# Replacements in a nanobody against a ChrR-like cupin domain

A glutamate, set in a strand just ahead of a proline-containing loop, marks this site on the ChrR-like cupin domain-containing protein from unclassified Candidatus Bathyarchaeota. The binder was a nanobody. All structures and outcomes below came from computational prediction, and none from an assay.

Target sequence, possibly one domain of the protein: MFKFLNFKDIEWKDAPRGYYLSNVKQHTLWEDKKTGATLALVKFPKGVADKIHTHPEANQITIGLSGEIEMPNGIVPMLPNMAATASKGGKHGATNFTKDSIVLFFWDGPPKPKVEE

Starting nanobody: QVQLVESGGGVVQPGRSLRLSCAASGSTSRIFLMGWYRQAPGKQRELVASIGSRSGVTNYADSVKGRFTISRDNSKNTMYLQMNSLKPEDTAVYYCYAVASLTGDLYDTGAEEYWGQGTQVTVSS

Modelled complex:
């Protein structure tokens, strides 16, 4: 049976990661309880979202759905035809959203973020 | 490599102002975010304000909104924090903070953070 979701009907929850610098919301679309792999929509307010962190147990793939992010070479609109990755254990974060944004996240294992001290 | 040097800290009475400066040097072309953290005795380091390197988009902790203003002078690679209406609870070591991309590639999310040595701000009567 197919399941349908209209984004207008999403009940956004506080994102479960303890490293936020803004009021980030999340909706988990799918989770494999055996592997911890997770697919989620994440809503970011304008501004810097997170501390520098890693995902020691997962690679991360992101696809921008709406909004805008600042990169060193320029501002990059978040369109469905754009994606980014962070390798398992790779440091990333301090993401500066120049507009309220919605991003699709996939982790191929449990996200379990670790903040570097 | 990026080096950050803060200045402008000091002791002031409540209600007064201070302006902190942070000069960035070294491999600054990959910096995409700059900001200020602070740490009061016995507390964890907290983000005070941030500014996008190219966009100028700012973010502030709720405790400082309306009182503090972050800005940047791109021609001098210098960031400022104007701190108005200072309160005793603003007393802390203030650290300049910068984040740079690891490779400079447009879609590479890899990043590294850099910290200054800190400058003391004390607000007391």
């Amino acid at each position: 049976m197919f399941k349908f979701l209209n984004f207008k009907d999403i009940e956004w929850k506080d994102a479960p990661r303890g490293y936020y610098l803004s009021n980030v919301k999340q909706h988990t679309l799918w989770e494999d309880k055996k592997t911890g792999a997770t697919l989620a929509l994440v809503k970011f307010p304008k501004g810097v979202a997170d501390k520098i962190h890693t995902h020691p147990e997962a690679n991360q793939i992101t696809i921008g759905l709406s909004g805008e992010i600042e990169m060193p070479n320029g501002i990059v609109p978040m369109l469905p035809n754009m994606a980014a990755t962070a390798s398992k254990g790779g440091k990333h974060g301090a993401t500066n959203f120049t507009k309220d944004s919605i991003v699709l996240f996939f982790w191929d294992g449990p996200p379990k973020p670790k903040v570097e001290e | 490599q990026v080096q950050l040097v803060e200045s402008g800290g000091g002791v002031v009475q409540p209600g007064r102002s201070l302006r902190l400066s942070c000069a960035a040097s070294g491999s600054t072309s990959r910096i995409f975010l700059m900001g200020w953290y602070r740490q009061a005795p016995g507390k964890q380091r907290e983000l005070v304000a941030s500014i996008g390197s190219r966009s100028g988009v700012t973010n502030y902790a709720d405790s400082v909104k309306g009182r503090f203003t972050i800005s940047r002078d791109n021609s001098k690679n210098t960031m400022y924090l104007q701190m108005n209406s200072l309160k005793p609870e603003d007393t802390a070591v203030y650290y300049c903070y910068a984040v740079a991309s690891l490779t400079g590639d447009l879609y590479d999310t890899g990043a590294e953070e850099y910290w200054g040595q800190g400058t003391q701000v004390t607000v007391s009567s």

Numbering runs sequentially along each chain, with no antibody scheme. Each mutant was made from, and compared with, the best design so far, called the reference.

## Phenylalanine 32 to valine

Changing phenylalanine 32 to valine in CDR1 made predicted binding much weaker. The ring had rested against the target's Pro72 and Ala94, and the mutant could not be placed with confidence. Valine was probably too short to cover this nonpolar patch.

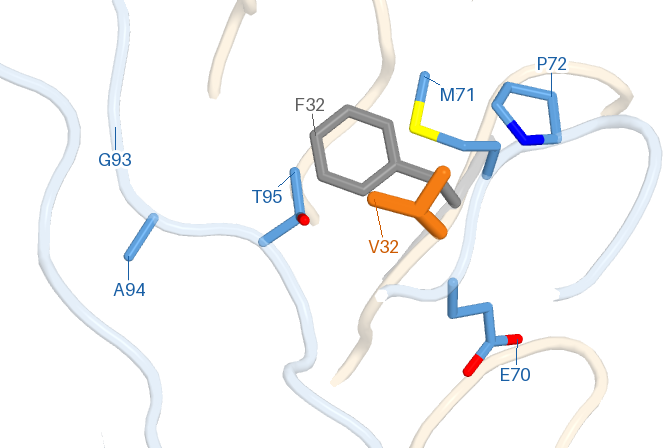
Phenylalanine 32 to valine near target Pro72 and Ala94, with the old side chain gray, the new one orange and target residues blue. Each close-up shows one of several predicted models, with close polar atoms joined by dashes; the text follows the consensus of the predictions, so the two can differ.

## Asparagine 59 to leucine

Replacing asparagine 59 with leucine in CDR2 was computed to be favorable. Asparagine had lain against the target's Gly47 and Val48 without hydrogen bonding to them. Leucine kept Val48 and reached Leu21 and Ser22, suggesting that this greasy surface suited a hydrocarbon better than an amide. The mutant became the reference.

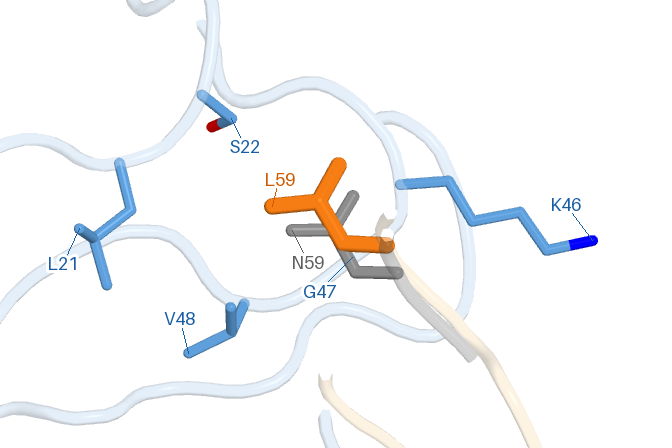
Asparagine 59 to leucine beside target Leu21, Ser22, Gly47 and Val48.

## Serine 55 to arginine, leucine 59 to tyrosine

Two CDR2 replacements, serine 55 to arginine and leucine 59 to tyrosine, were together computed to be highly unfavorable. Ser55 had hydrogen-bonded to the target's Glu70 through both backbone and side chain, while Leu59 had covered Leu21 and Val48. No reliable complex emerged, and either bulkier residue could have been responsible.

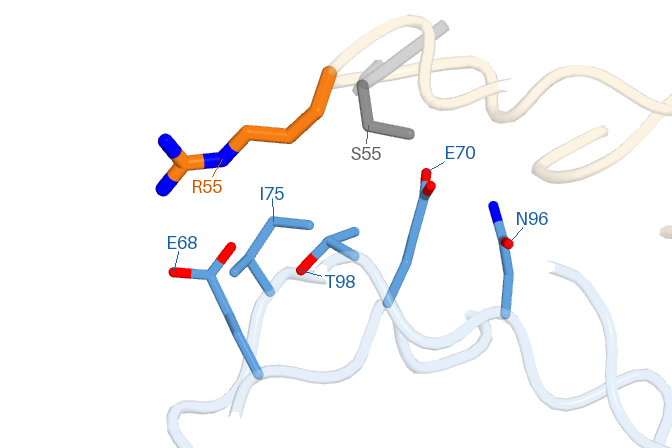
Serine 55 to arginine near target Glu70 and Ile75.

## Tyrosine 97 to proline

Predicted binding fell sharply on changing tyrosine 97 to proline at the base of CDR3. The tyrosine had only grazed the target's Ile52 and Ala94, so lost contacts hardly explained why the mutant had no dependable placement. Proline lacks a backbone NH and may have disrupted the strand supporting the loop.

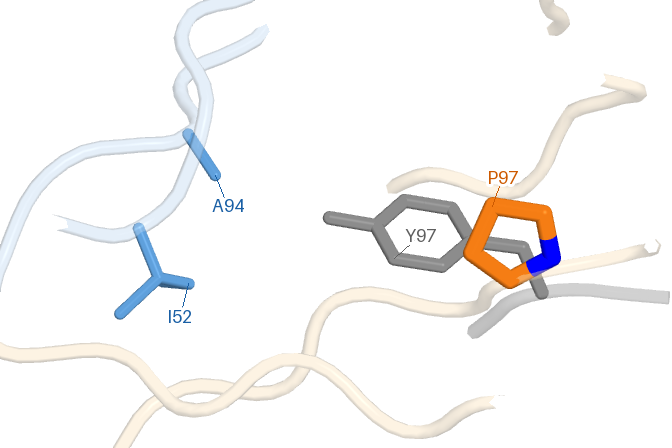
Tyrosine 97 to proline near target Ile52 and Ala94.

## Serine 53 to threonine

The CDR2 replacement of serine 53 with threonine left predicted binding essentially unchanged. Both residues hydrogen-bonded to the target's Glu70 through their backbone, which an added methyl group need not disturb. The reference kept serine.

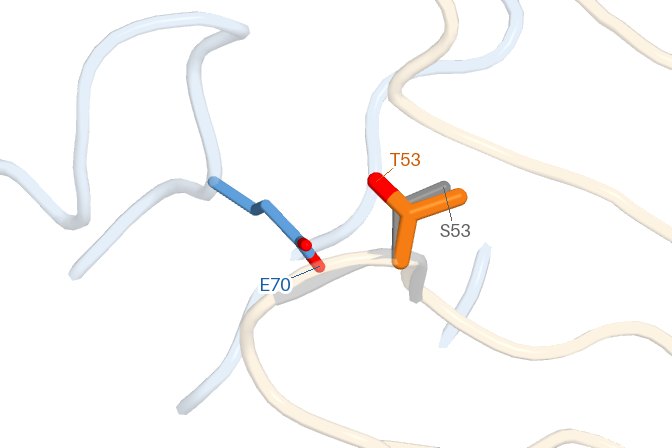
Serine 53 to threonine beside target Glu70.

## Leucine 33 to glutamate

Converting leucine 33 to glutamate in CDR1 was computed to be very unfavorable. Leucine had packed against the target's Val48 and Asn96, whereas the mutant found no convincing fit. Burying a carboxylate beside valine would be costly, a plausible cause.

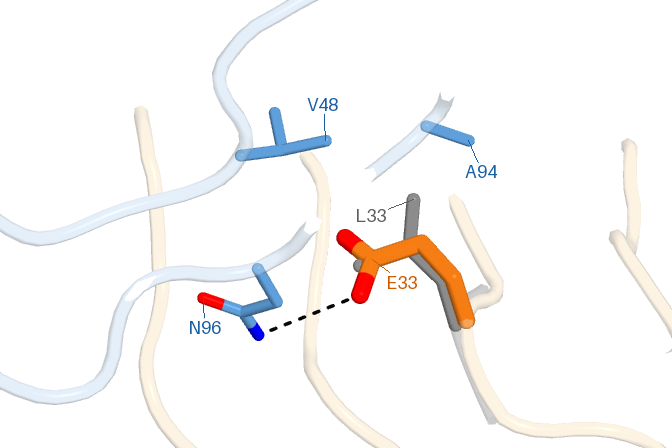
Leucine 33 to glutamate near target Val48, Ala94 and Asn96.

## Leucine 33 to tyrosine, tyrosine 97 to valine

With leucine 33 changed to tyrosine and tyrosine 97 to valine, predicted binding was far weaker. The complex was too uncertain to show what replaced leucine's contacts with the target's Val48 and Asn96. A ring might have crowded that space, but the smaller residue at 97 could equally have been the cause.

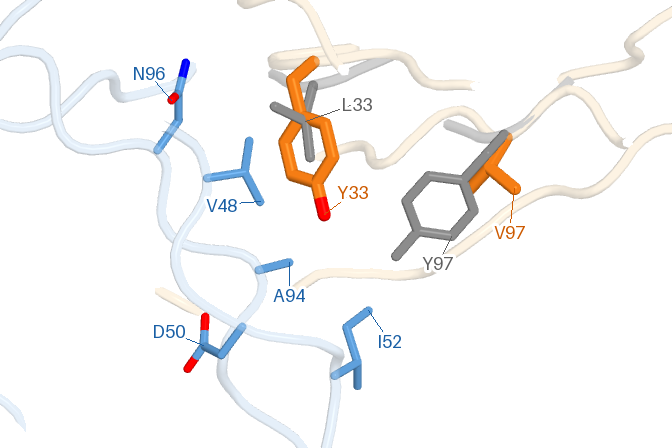
Leucine 33 to tyrosine and tyrosine 97 to valine near target Val48, Ile52, Ala94 and Asn96.

## Threonine 109 to glutamine

Predicted binding was stronger after the CDR3 replacement of threonine 109 with glutamine. Threonine had hydrogen-bonded to the backbone of the target's Thr85. Glutamine paired backbone to backbone with Thr85, lay along Ala84 to Ala86, and hydrogen-bonded to Gln60, Thr62 and the Ala84 backbone. Its longer side chain apparently brought an amide within reach of these polar partners. Although the binder's Arg54 stopped packing against target Pro72, this mutant became the reference.

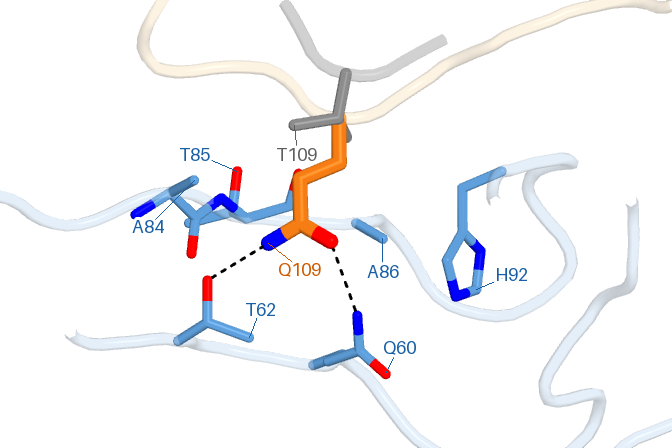
Threonine 109 to glutamine among target Gln60, Thr62, Ala84, Thr85 and Ala86.

## Serine 50 to valine

Changing serine 50 to valine in CDR2 greatly weakened predicted binding. Both side chains touched the target's Val48, but the binder's Leu33 lost its contact with target Asn96. The branched valine may have displaced its neighbor, though so modest a change in contacts did not fully explain the drop.

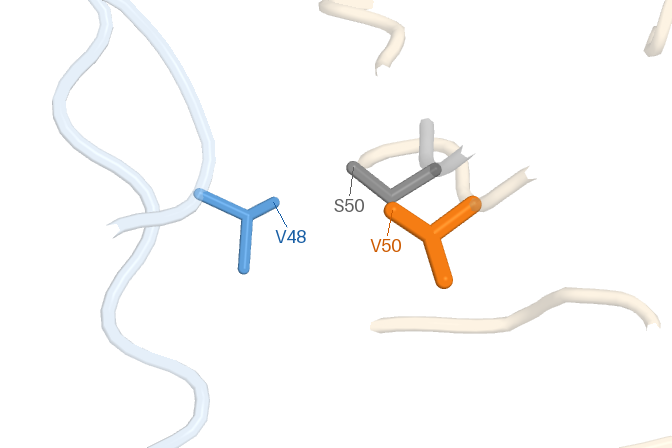
Serine 50 to valine beside target Val48.

## Arginine 54 to histidine, serine 101 to arginine

Combining arginine 54 to histidine in CDR2 with serine 101 to arginine in CDR3 was computed to be favorable. His54 preserved the backbone hydrogen bond to the target's Glu70 and packed against Gly74 as well as Asn73, but lacked arginine's bond to the Pro72 backbone. Arg101 extended serine's contact with target Pro72 to Met71, while the binder's Gln109 lost its bond to target Ala84. Broader coverage of the loop may have helped, although neither replacement could be credited alone. Both entered the reference.

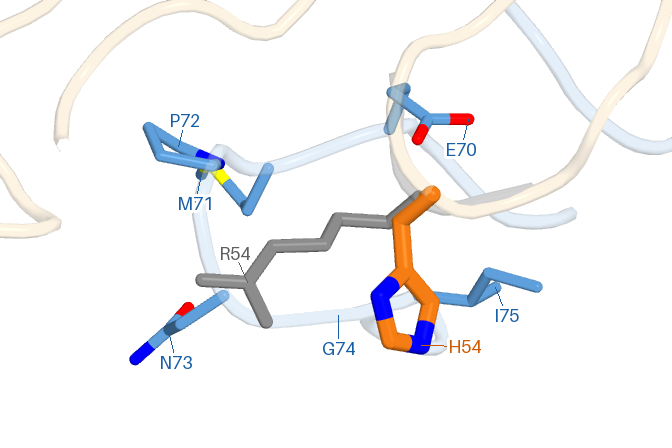
Arginine 54 to histidine beside the target segment from Glu70 to Ile75.

## Glutamine 109 to tyrosine

Predicted binding was weaker when glutamine 109 was changed to tyrosine. The ring packed against the target's Ile69 and Ala84, but the hydrogen bonds to Gln60, Thr62 and the Thr85 backbone disappeared. The new packing apparently could not repay that loss, and glutamine stayed.

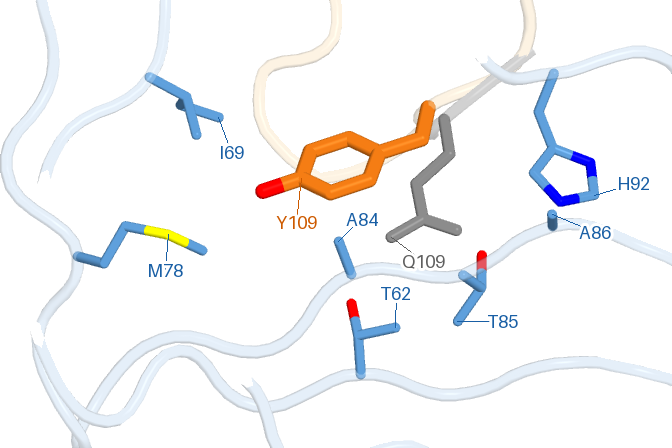
Glutamine 109 to tyrosine near target Thr62, Ile69, Ala84 and Thr85.

## Isoleucine 31 to glutamate, arginine 101 to methionine

The pairing of isoleucine 31 to glutamate in CDR1 with arginine 101 to methionine was computed to be strongly unfavorable. Ile31 had only brushed the target's Pro72, while Arg101 had covered Met71 and Pro72. A negative charge near this nonpolar patch may have been costly, but without a trustworthy complex the cause remained unresolved.

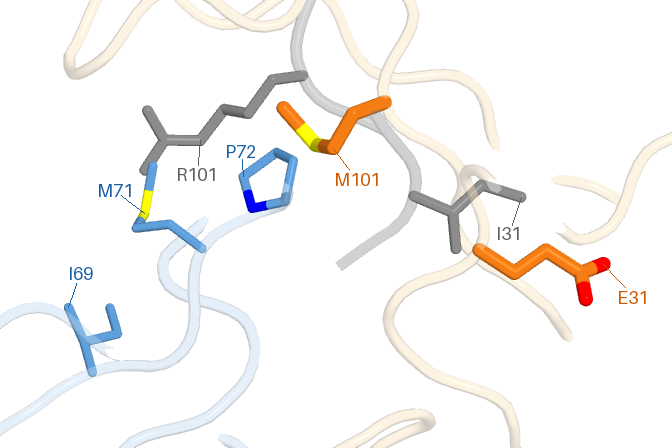
Arginine 101 to methionine and isoleucine 31 to glutamate near target Ile69, Met71 and Pro72.

## Arginine 101 to serine, tyrosine 107 to arginine

Changing arginine 101 to serine and tyrosine 107 to arginine, both in CDR3, made little difference to predicted binding. Ser101 kept the target's Pro72 but lost Met71. Arg107 gave up tyrosine's packing against Ala83 and Ala84 while retaining the backbone bond to Thr85. Meanwhile the binder's Leu106 reached target Met82, and its Gln109 regained the bond to Ala84. Gains and losses may have balanced, and the reference stood.

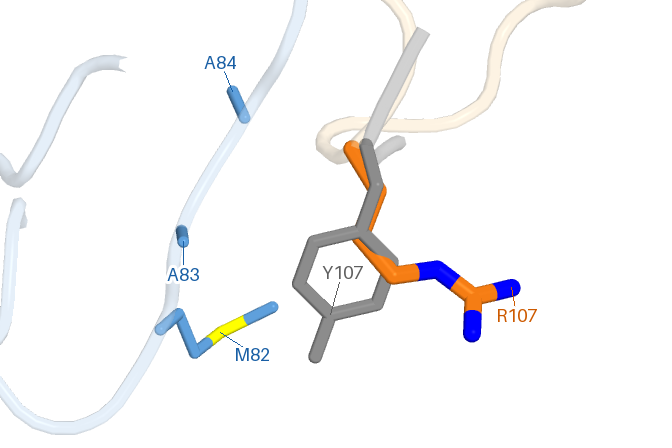
Tyrosine 107 to arginine near target Met82, Ala83 and Ala84.

## Glycine 52 to asparagine, glutamine 109 to asparagine

Predicted binding dropped steeply with glycine 52 to asparagine in CDR2 and glutamine 109 to asparagine. Where glycine had made little contact, Asn52 hydrogen-bonded to the target's Glu70 and touched Asn96. However, the binder's Ser53 lost its bond to Glu70, and its Leu33 no longer met Asn96. The shorter Asn109 left target Gln60, Thr62 and Thr85 for Gly93 and Thr95. The new bonds seemed to come at the expense of better ones, though the two effects could not be separated.

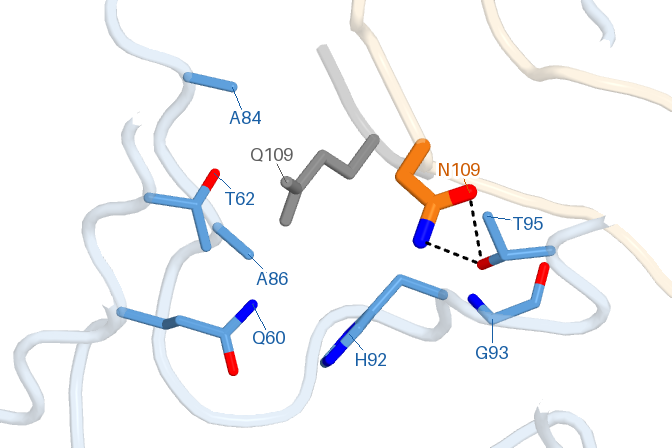
Glutamine 109 to asparagine near target Gln60, Thr62, Gly93 and Thr95.

## Glycine 110 to alanine

Replacing glycine 110 with alanine in CDR3 was computed to be neutral. Glycine had skimmed the target's Lys91 and His92, and alanine skimmed only Lys91, so the methyl group appeared to add little. Glycine was retained.

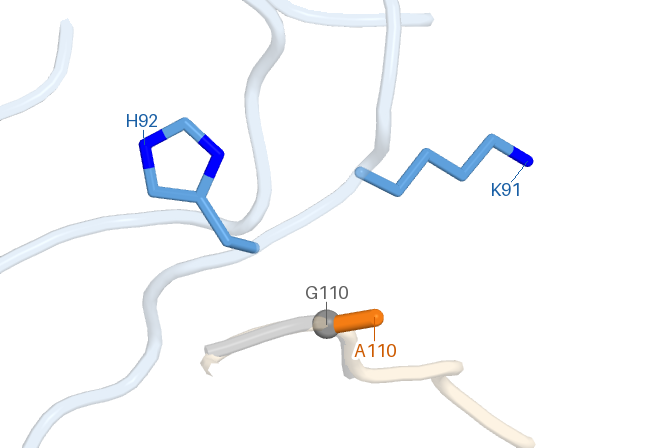
Glycine 110 to alanine near target Lys91 and His92.

## Histidine 54 to arginine, glutamate 113 to asparagine

Predicted binding held about level with histidine 54 to arginine and, in CDR3, glutamate 113 to asparagine. Arg54 kept the backbone bond to the target's Glu70 and added bonds to the Pro72 and Asn73 backbones. Asn113 touched target Ile52 as glutamate had, and the binder's Glu112 formed a salt bridge with target Lys91. These polar gains may have merely offset the cost of shedding water. Neither replacement was kept.

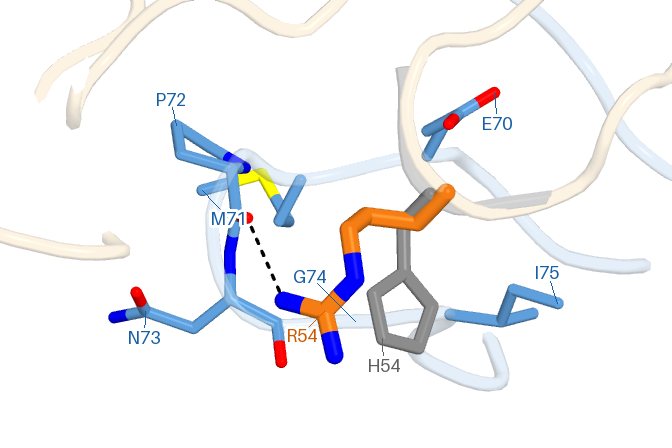
Histidine 54 to arginine beside target Glu70, Pro72, Asn73 and Gly74.

## The final design

The best design carried asparagine 59 to leucine, threonine 109 to glutamine, arginine 54 to histidine and serine 101 to arginine. Its interface was modelled with confidence, and its predicted binding was much stronger than that of the starting nanobody.

Final sequence: QVQLVESGGGVVQPGRSLRLSCAASGSTSRIFLMGWYRQAPGKQRELVASIGSHSGVTLYADSVKGRFTISRDNSKNTMYLQMNSLKPEDTAVYYCYAVARLTGDLYDQGAEEYWGQGTQVTVSS

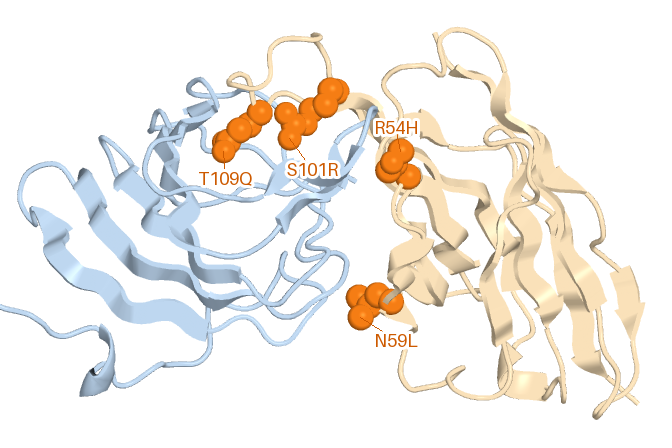
The final complex, with the target pale blue, the binder pale orange and side chains that differ from the start as orange spheres.

## What this target wants from a binder

The predictions favored nonpolar side chains on the target's greasy patches: the binder's Phe32 over Pro72 and Ala94, its Leu33 against Val48, and its Leu59 against Leu21 and Val48. Around target Glu70, they favored backbone hydrogen bonds from binder positions 53 to 55, with serine or threonine at 53, serine at 55 and small residues at 50 and 52. In CDR3, they favored backbone pairing with target Thr85 and a glutamine at 109 that reached Gln60 and Thr62. His54 and Arg101 helped as a pair, but neither appeared indispensable.

The predictions disfavored valine at binder position 32 or 50, glutamate at 33, proline at 97 and tyrosine at 109. The replacements that failed only in pairs remained suspect but individually untested. Overall, added contacts were favored when they matched the local chemistry of the target and left the main hydrogen bonds and packing intact.